The target is a DUF3368 domain-containing protein from Methylococcales, or possibly one domain of it: MAKTDHLLIVADAGPLIHLDELSALDVLSDYAAVLVPNAVWLEVQQHRPQALLQINVKLIRQATPIVSDRVKAMAVLYTLHHGEREALELCLTHPLIC

The starting binder was a nanobody (VHH) of 120 residues: QVQLQESGGGLVQAGGSLRLSCAASGSISGANVVGWYRQAPGKQRELVAHSYSDGTLKYADSVKGRFTISRDNAKNTVYLQMNSLKPEDTAVYYCNALFIDYYLSVSEYWGQGTQVTVSS

In silico complex, binder last:
């Protein structure tokens, strides 16, 4: 029987970069996995690629989803960045921990 | 359901090599993460290596450069090549696979373990 474990969806690169700078990224190890939208992944890769290689946190690169019209409308209203749009779409379609 | 079965453990002298295999009863091609953990007597289980579906490989610092994880999806098998073995590598080694489905449900599977003993 499959059971639902807690996942984290990361909306911004800052937390991943800063936690790794503090040698504290492993605080995220309590989650079964950490979903990282592709735009956020690329930003971390550019600024602190070693964060993506930390062994104690399962960072799962999520392929860029097709962004729904609802998320596009919210992005216009709230001036959302690319990574925020992808994270919002994941949260709207999958009501897990965000 | 996926069942995982490790093999290839045994006794080896320091400096030697072993190759562990983990055969899966179901498909592992969809696994987001497959990997190896180890547990020495009286210690907590620790991560040794992970292989991610995007091609990323991660290793514990203590095994980098000596151990290599690989998978063969056609054979439904995950491998751990262990070279330059040290007595501190002595442990029970466990295979692990983690799946995340379309609805973001997590399923995690463990093997029963295989003993690796490295003598000095």
């Amino acid at each position: 029987m499959a059971k639902t474990d807690h996942l984290l969806i990361v909306a911004d690169a800052g937390p991943l970069i800063h936690l790794d700078e503090l040698s504290a990224l492993d605080v995220l190890s309590d989650y079964a996995a950490v979903l990282v939208p592709n735009a956020v992944w690329l930003e971390v890769q550019q600024h602190r690629p070693q964060a993506l290689l930390q062994i104690n946190v399962k960072l799962i690169r999520q392929a860029t989803p097709i962004v729904s019209d609802r998320v596009k409308a919210m992005a216009v209203l709230y001036t959302l960045h690319h990574g925020e749009r992808e994270a919002l779409e994941l949260c709207l379609t999958h009501p897990l921990i965000c | 359901q996926v069942q995982l079965q490790e093999s290839g453990g045994g006794l080896v002298q320091a400096g030697g090599s072993l190759r562990l295999s983990c055969a899966a009863s179901g498909s592992i091609s969809g696994a987001n993460v497959v990997g190896w953990y180890r547990q020495a007597p009286g210690k907590q289980r620790e991560l040794v290596a992970h292989s991610y579906s995007d091609g990323t490989l991660k290793y514990a610092d203590s095994v980098k450069g000596r151990f290599t994880i690989s998978r063969d999806n056609a054979k439904n098998t995950v491998y751990l090549q262990m070279n330059s073995l040290k007595p501190e590598d002595t442990a029970v080694y466990y295979c692990n696979a983690l799946f995340i489905d379309y609805y973001l449900s997590v399923s995690e599977y463990w093997g029963q373990g295989t003993q690796v003993t490295v003598s000095s």

The site took in the target's strand residues Leu35 and Leu59 to Arg61, helical Trp41, Leu52 and Leu53, and loop residues including Leu7, Ala32, Ala33, Gln54, Ile55, Val57 and Lys58. Numbering runs sequentially along each chain, without an antibody scheme. All structures and binding effects described here were computed, and none was measured.

At the start, target Lys58 lay against binder His50, Tyr52 and Leu98 and formed a salt bridge with Glu108. The binder's own Lys58, in CDR2, hydrogen-bonded to the backbone of target Leu52, Gln54 and Val57. In CDR3, Ile100, Leu104 and Val106 covered a greasy patch around target Leu7 and Leu35. Every mutation below was made in the binder, and each candidate was compared with its parent, the best design up to that point.

The first candidate combined Tyr59→Ala in CDR2 with Ser105→Lys in CDR3, and predicted affinity was higher. Position 59 only grazed target Ile55 before and after, and neither residue at 105 held a steady contact, so the contacts do not explain the gain. This became the parent.

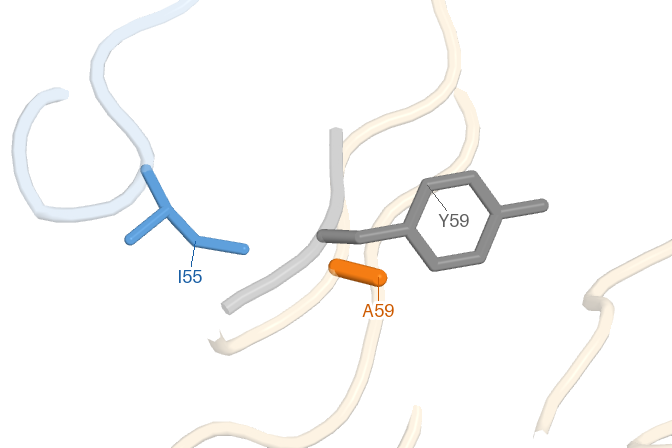
Tyr59→Ala beside target Ile55, with the old side chain gray, the new one orange and target residues blue. Here and below, any dashes link polar atoms that lie close in one sampled model; the text follows the consensus of the predictions, so the two can differ.

With His50→Ser in CDR2, computed binding went up. Histidine had rested against target Lys58, whereas serine made no lasting contact. The Glu108 salt bridge and the bond from binder Lys58 to target Leu52 also disappeared. Perhaps the smaller residue relieved crowding around the target's lysine. The mutation was carried forward.

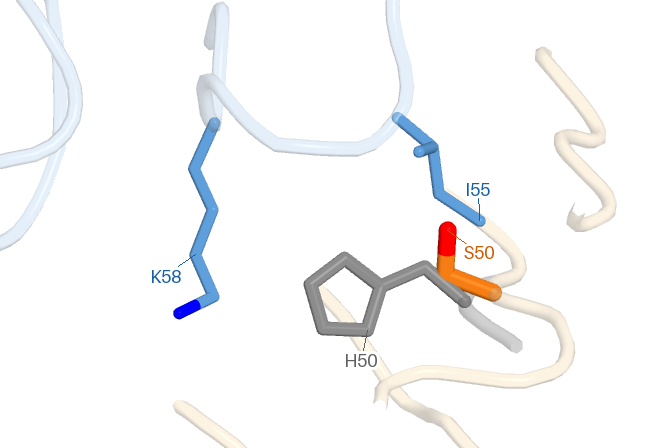
His50→Ser with target Ile55 and Lys58.

Tyr102→Asn in CDR3 left predicted affinity about the same. The tyrosine had only brushed target His94 and asparagine found no steady partner, so there was apparently little to lose. The parent stayed.

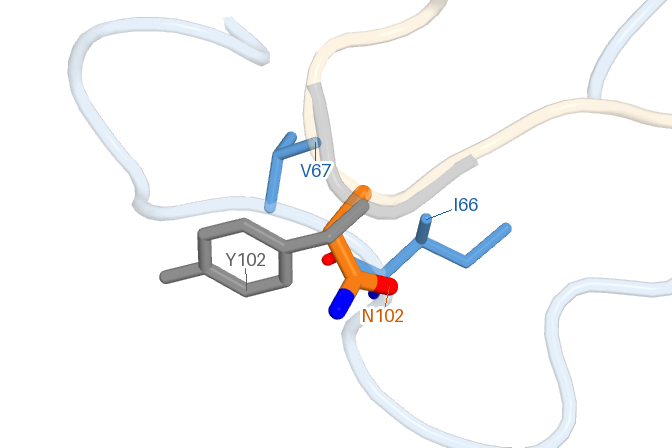
Tyr102→Asn near target Ile66 and Val67, with the old binder laid onto the new pose.

Asp54→Glu in CDR2 brought a large predicted loss. Aspartate had nestled against target Trp41 and Arg61, while glutamate hardly reached Trp41. Binder Ile100 and Leu104 also left target Leu7, although the Glu108 salt bridge returned. Since the charge was unchanged, side-chain length probably mattered.

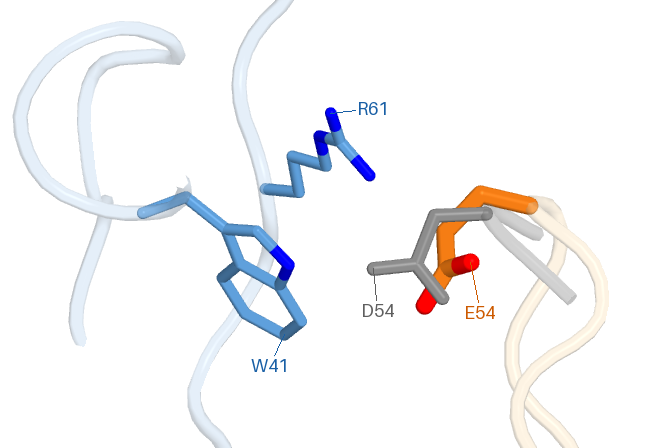
Asp54→Glu with target Trp41 and Arg61.

Ile100→Phe in CDR3 made the binder much less likely to bind, by the model. Isoleucine had contacted target Leu7, and the ring added Ala33, Leu35 and Ile60. The extra contact did not help, possibly because a rigid aromatic group suited this patch less well than a compact, branched one.

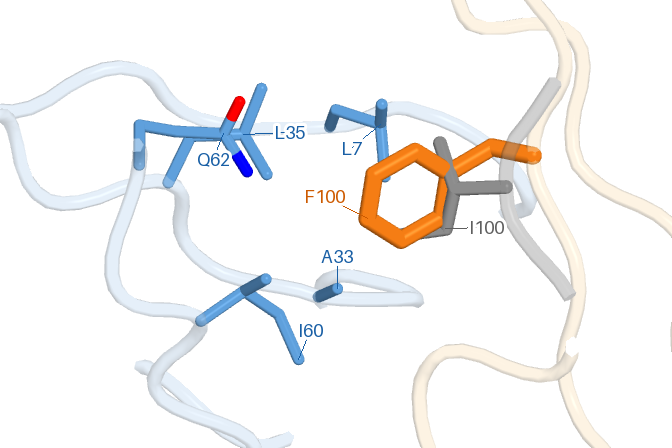
Ile100→Phe among target Leu7, Ala33, Leu35 and Ile60.

The CDR3 pair Ile100→Met and Leu104→Ala underperformed badly in silico. Methionine traded target Leu7 for Leu35, and alanine kept His94 and Ile97 but gave up Leu7 and Leu35. Binder Val106 also came off target Ala32. Thinner hydrophobic cover is a plausible cause, though the two effects cannot be separated.

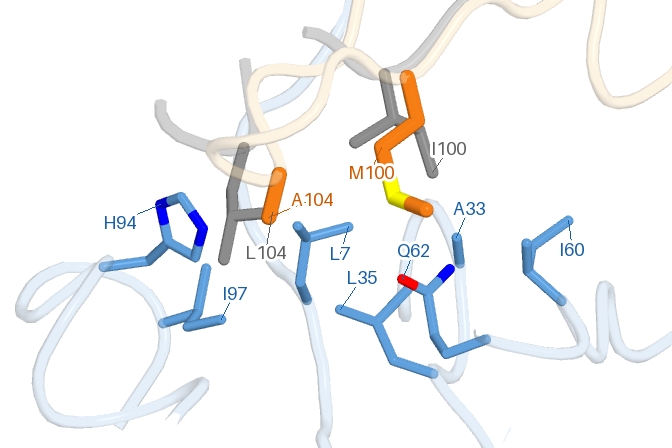
Leu104→Ala and Ile100→Met with target Leu7, Leu35, His94 and Ile97.

When Val33→Thr in CDR1 was combined with Asp54→Phe, computed binding fell steeply. Valine had lightly touched target Lys58 and Ile60, and aspartate had sat against Trp41 and Arg61. The model could not place this candidate reliably, so its new contacts are unknown.

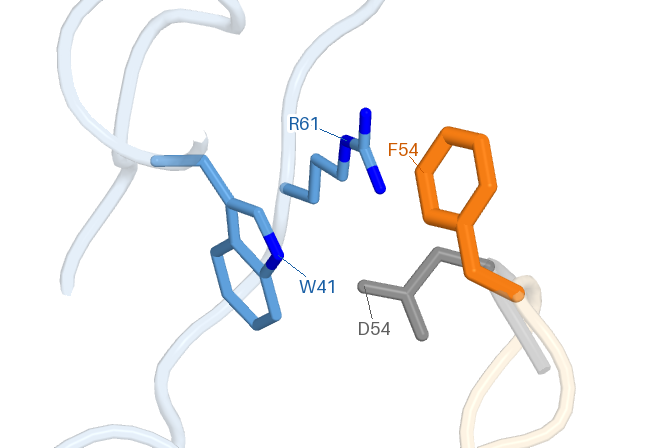
Asp54→Phe with target Trp41 and Arg61.

Asp54→Thr alone gave much lower predicted affinity. Threonine held neither target Trp41 nor Arg61, and gains elsewhere, including the Glu108 salt bridge, did not compensate. Together with the glutamate result, this suggests that the spot beside the positive arginine suited a side chain both short and acidic.

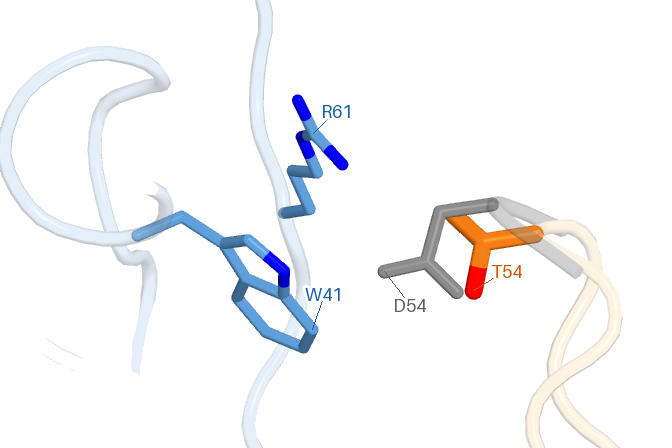
Asp54→Thr with target Trp41 and Arg61.

Next came Ile100→Leu with Glu108→Ile in CDR3, a large predicted loss. In the parent, Ile100 lay on target Leu7 and Glu108 had no steady partner. No trustworthy binding arrangement emerged, leaving the cause unresolved.

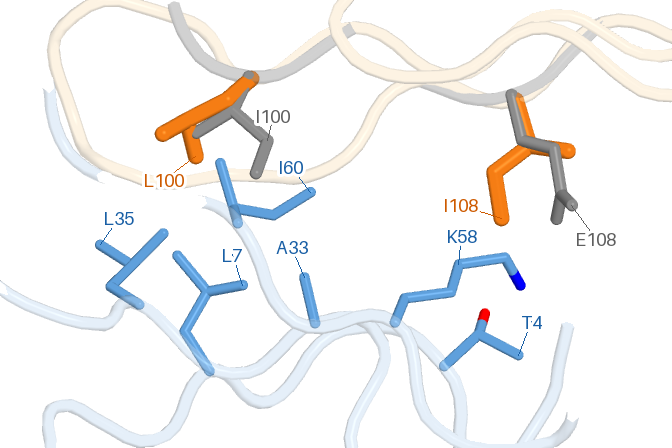
Ile100→Leu and Glu108→Ile near target Leu7, Leu35 and Lys58, with the candidate laid onto the earlier design's pose.

Pairing Ile100→Leu with Thr56→Asp in CDR2 also sent computed binding far down. Leucine kept target Leu7 and added Ile60, while position 56 lost its faint contact with Trp41, Leu52 and Leu53. Despite some new hydrogen bonds, binder Tyr52, Asp54 and Lys58 parted from target Ile60, Arg61 and Leu53, respectively. A new charge near hydrophobic residues may have unsettled CDR2, but the leucine could also be responsible.

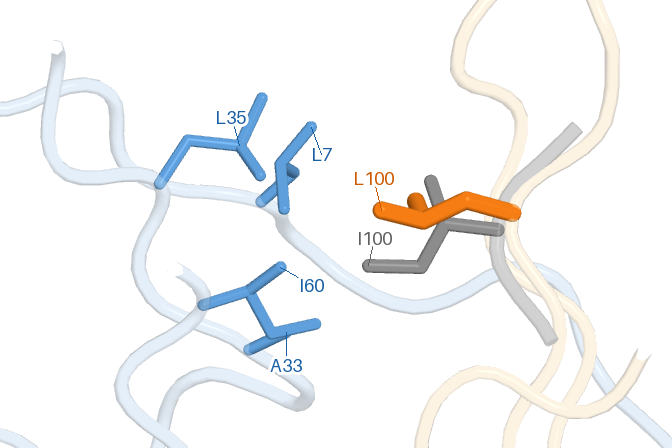
Ile100→Leu with target Leu7, Leu35 and Ile60.

Leu104→Phe performed about as well as the parent in silico and was not adopted. Both side chains met target Leu7, Leu35, His94 and Ile97, so this position seemed to accept either large hydrophobe.

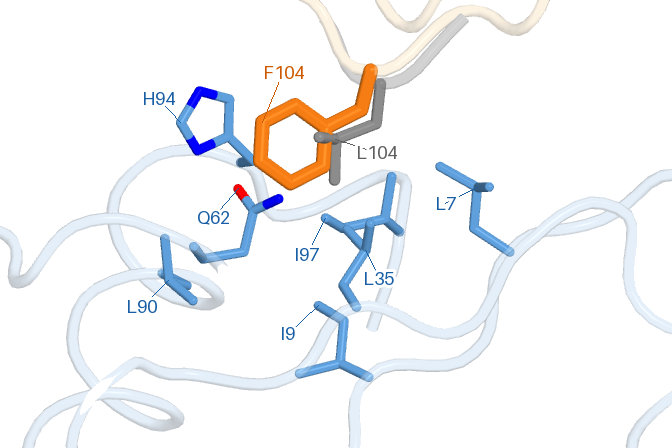
Leu104→Phe among target Leu7, Leu35, His94 and Ile97.

Leu98→Phe in CDR3 produced a predicted gain. Leucine had contacted only target Lys58, whereas phenylalanine also reached Ala32 and Ala33, with binder Val106 giving up Ala32. A flat ring can lie along a lysine's hydrocarbon stem and cover small alanines, which likely explains the benefit. This candidate became the parent.

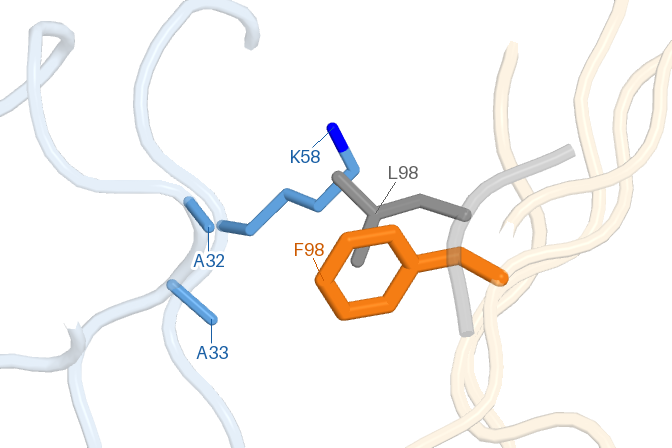
Leu98→Phe with target Ala32, Ala33 and Lys58.

After Tyr52→Lys in CDR2, the binder was far less likely to bind, by the model, and had no dependable placement. Tyrosine had lain across target Lys58 and Ile60. Losing that ring, and adding positive charge near target Lys58 and Arg61, could both have hurt.

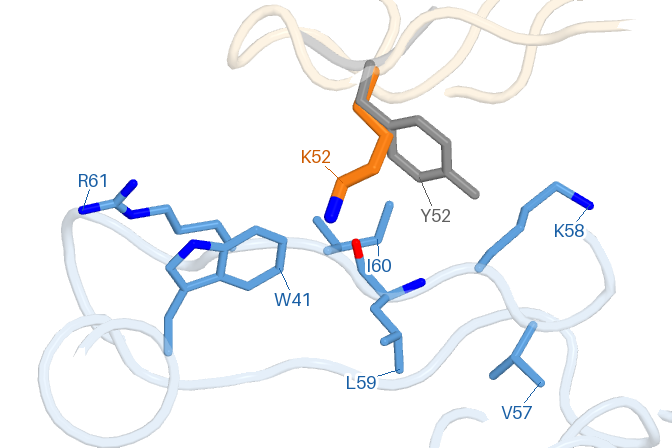
Tyr52→Lys near target Lys58, Ile60 and Arg61, with the candidate laid onto the earlier design's pose.

Computed binding held roughly level with Tyr102→Phe. Neither ring made steady contact with the target, consistent with a dispensable hydroxyl, and the parent was retained.

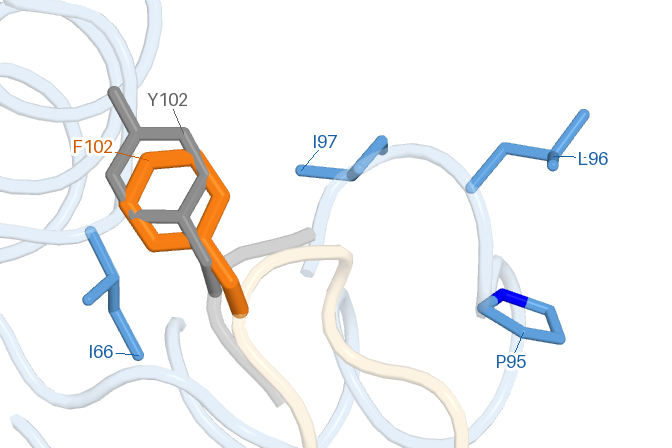
Tyr102→Phe near target Ile66, Pro95, Leu96 and Ile97.

Phe98→Val lowered predicted affinity sharply. Valine still met target Lys58 but not the two alanines, and binder Asp54 lost target Trp41 and Arg61. Binder Val33 and Tyr37 picked up contacts, yet these apparently could not replace the ring's reach.

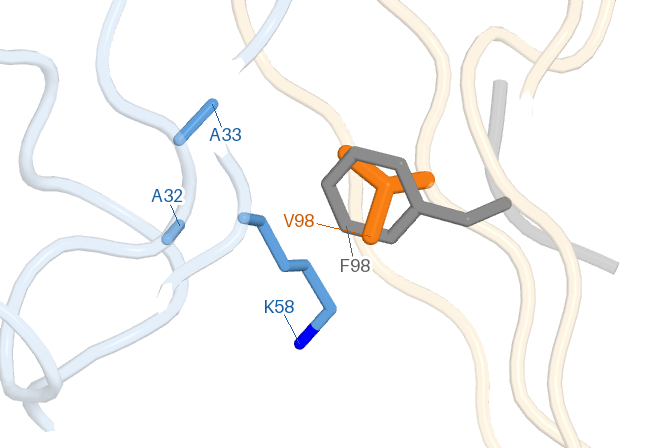
Phe98→Val with target Ala32, Ala33 and Lys58.

Phe98→Ser together with Ile100→Val underperformed by a wide margin in silico. Serine swapped the ring's packing for a hydrogen bond to target Lys58, and valine shifted from Leu7 to Leu35. Binder Val106 regained target Ala32 and the Glu108 salt bridge re-formed, but shrinking two hydrophobic side chains probably cost more.

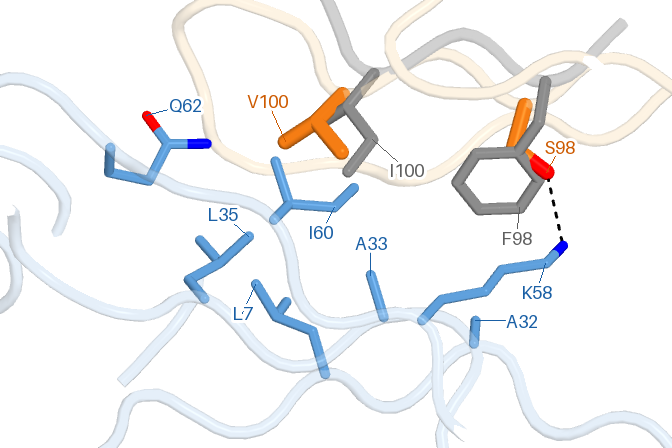
Phe98→Ser and Ile100→Val with target Leu7, Ala32, Ala33, Leu35 and Lys58.

The reversion Ala59→Tyr made little difference to predicted affinity, so alanine stayed. Both residues skimmed target Ile55, and a backbone hydrogen bond returned between binder Tyr102 and target His94. This hints that Ser105→Lys mattered more in the first candidate, although it was never tried alone.

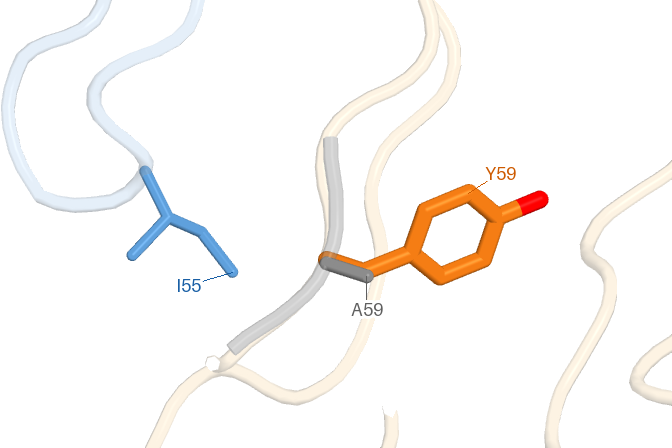
Ala59→Tyr beside target Ile55.

Tyr52→Leu led to a large predicted loss. Leucine abandoned target Lys58 and Ile60 and only grazed Leu59. Binder Val33 and Phe98 moved onto target Ile60, while Asp54 came away from Trp41 and Arg61. Since neither lysine nor leucine could stand in, the broad aromatic side chain appears important.

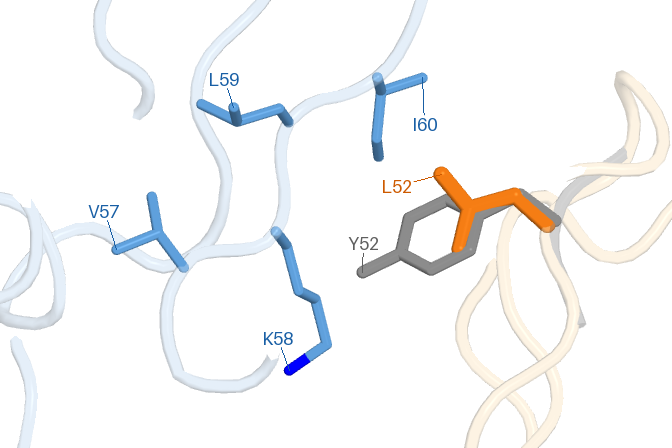
Tyr52→Leu with target Lys58, Leu59 and Ile60.

With Tyr103→Val in CDR3, computed binding was essentially unchanged and the parent remained. Tyrosine had no steady contact and valine just brushed target His94, as might be expected at the interface's edge.

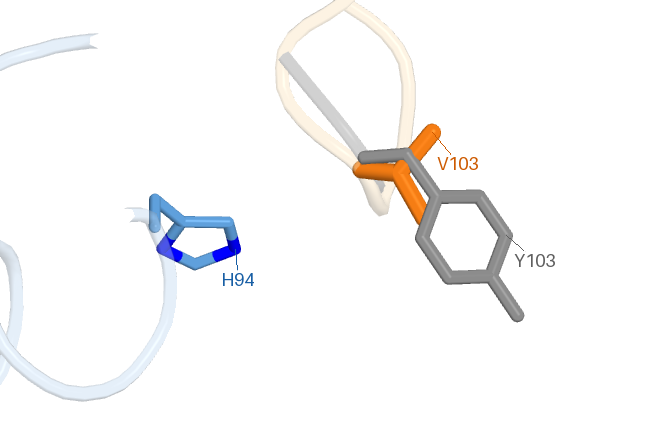
Tyr103→Val beside target His94.

The best design overall carried His50→Ser, Tyr59→Ala, Leu98→Phe and Ser105→Lys. Its predicted affinity was far higher than that of the starting nanobody, although the modelled interface was only moderately confident. Its sequence was: QVQLQESGGGLVQAGGSLRLSCAASGSISGANVVGWYRQAPGKQRELVASSYSDGTLKAADSVKGRFTISRDNAKNTVYLQMNSLKPEDTAVYYCNAFFIDYYLKVSEYWGQGTQVTVSS

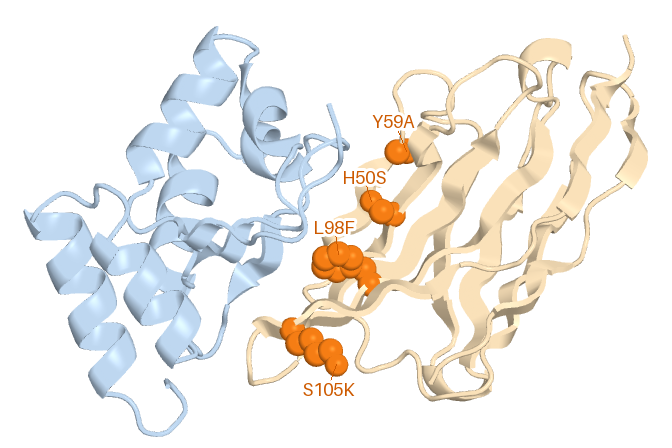
The final complex, with the target pale blue, the binder pale orange and side chains that differ from the start as orange spheres.

For this target, the predictions favor two aromatic residues around its Lys58: binder Tyr52, extending to target Ile60, and Phe98, extending to Ala32 and Ala33. They also favor the short, acidic Asp54 against target Trp41 and Arg61, and serine over histidine at binder position 50. The patch at target Leu7 and Leu35 was best served by isoleucine at 100 and leucine or phenylalanine at 104, with Val106 alongside. Framework Leu47 on target Ile55 and binder Lys58, bonded to the backbone of target Gln54 and Val57, completed the interface but were never varied. Binder positions 59, 102 and 103 tolerated the changes tried.

The predictions argue against replacing the ring at 52, shrinking 98, lengthening or neutralizing 54, or enlarging 100 to phenylalanine. They also caution against chasing contacts for their own sake: the Glu108 salt bridge reappeared in several candidates with much weaker computed binding, and the best design did without it.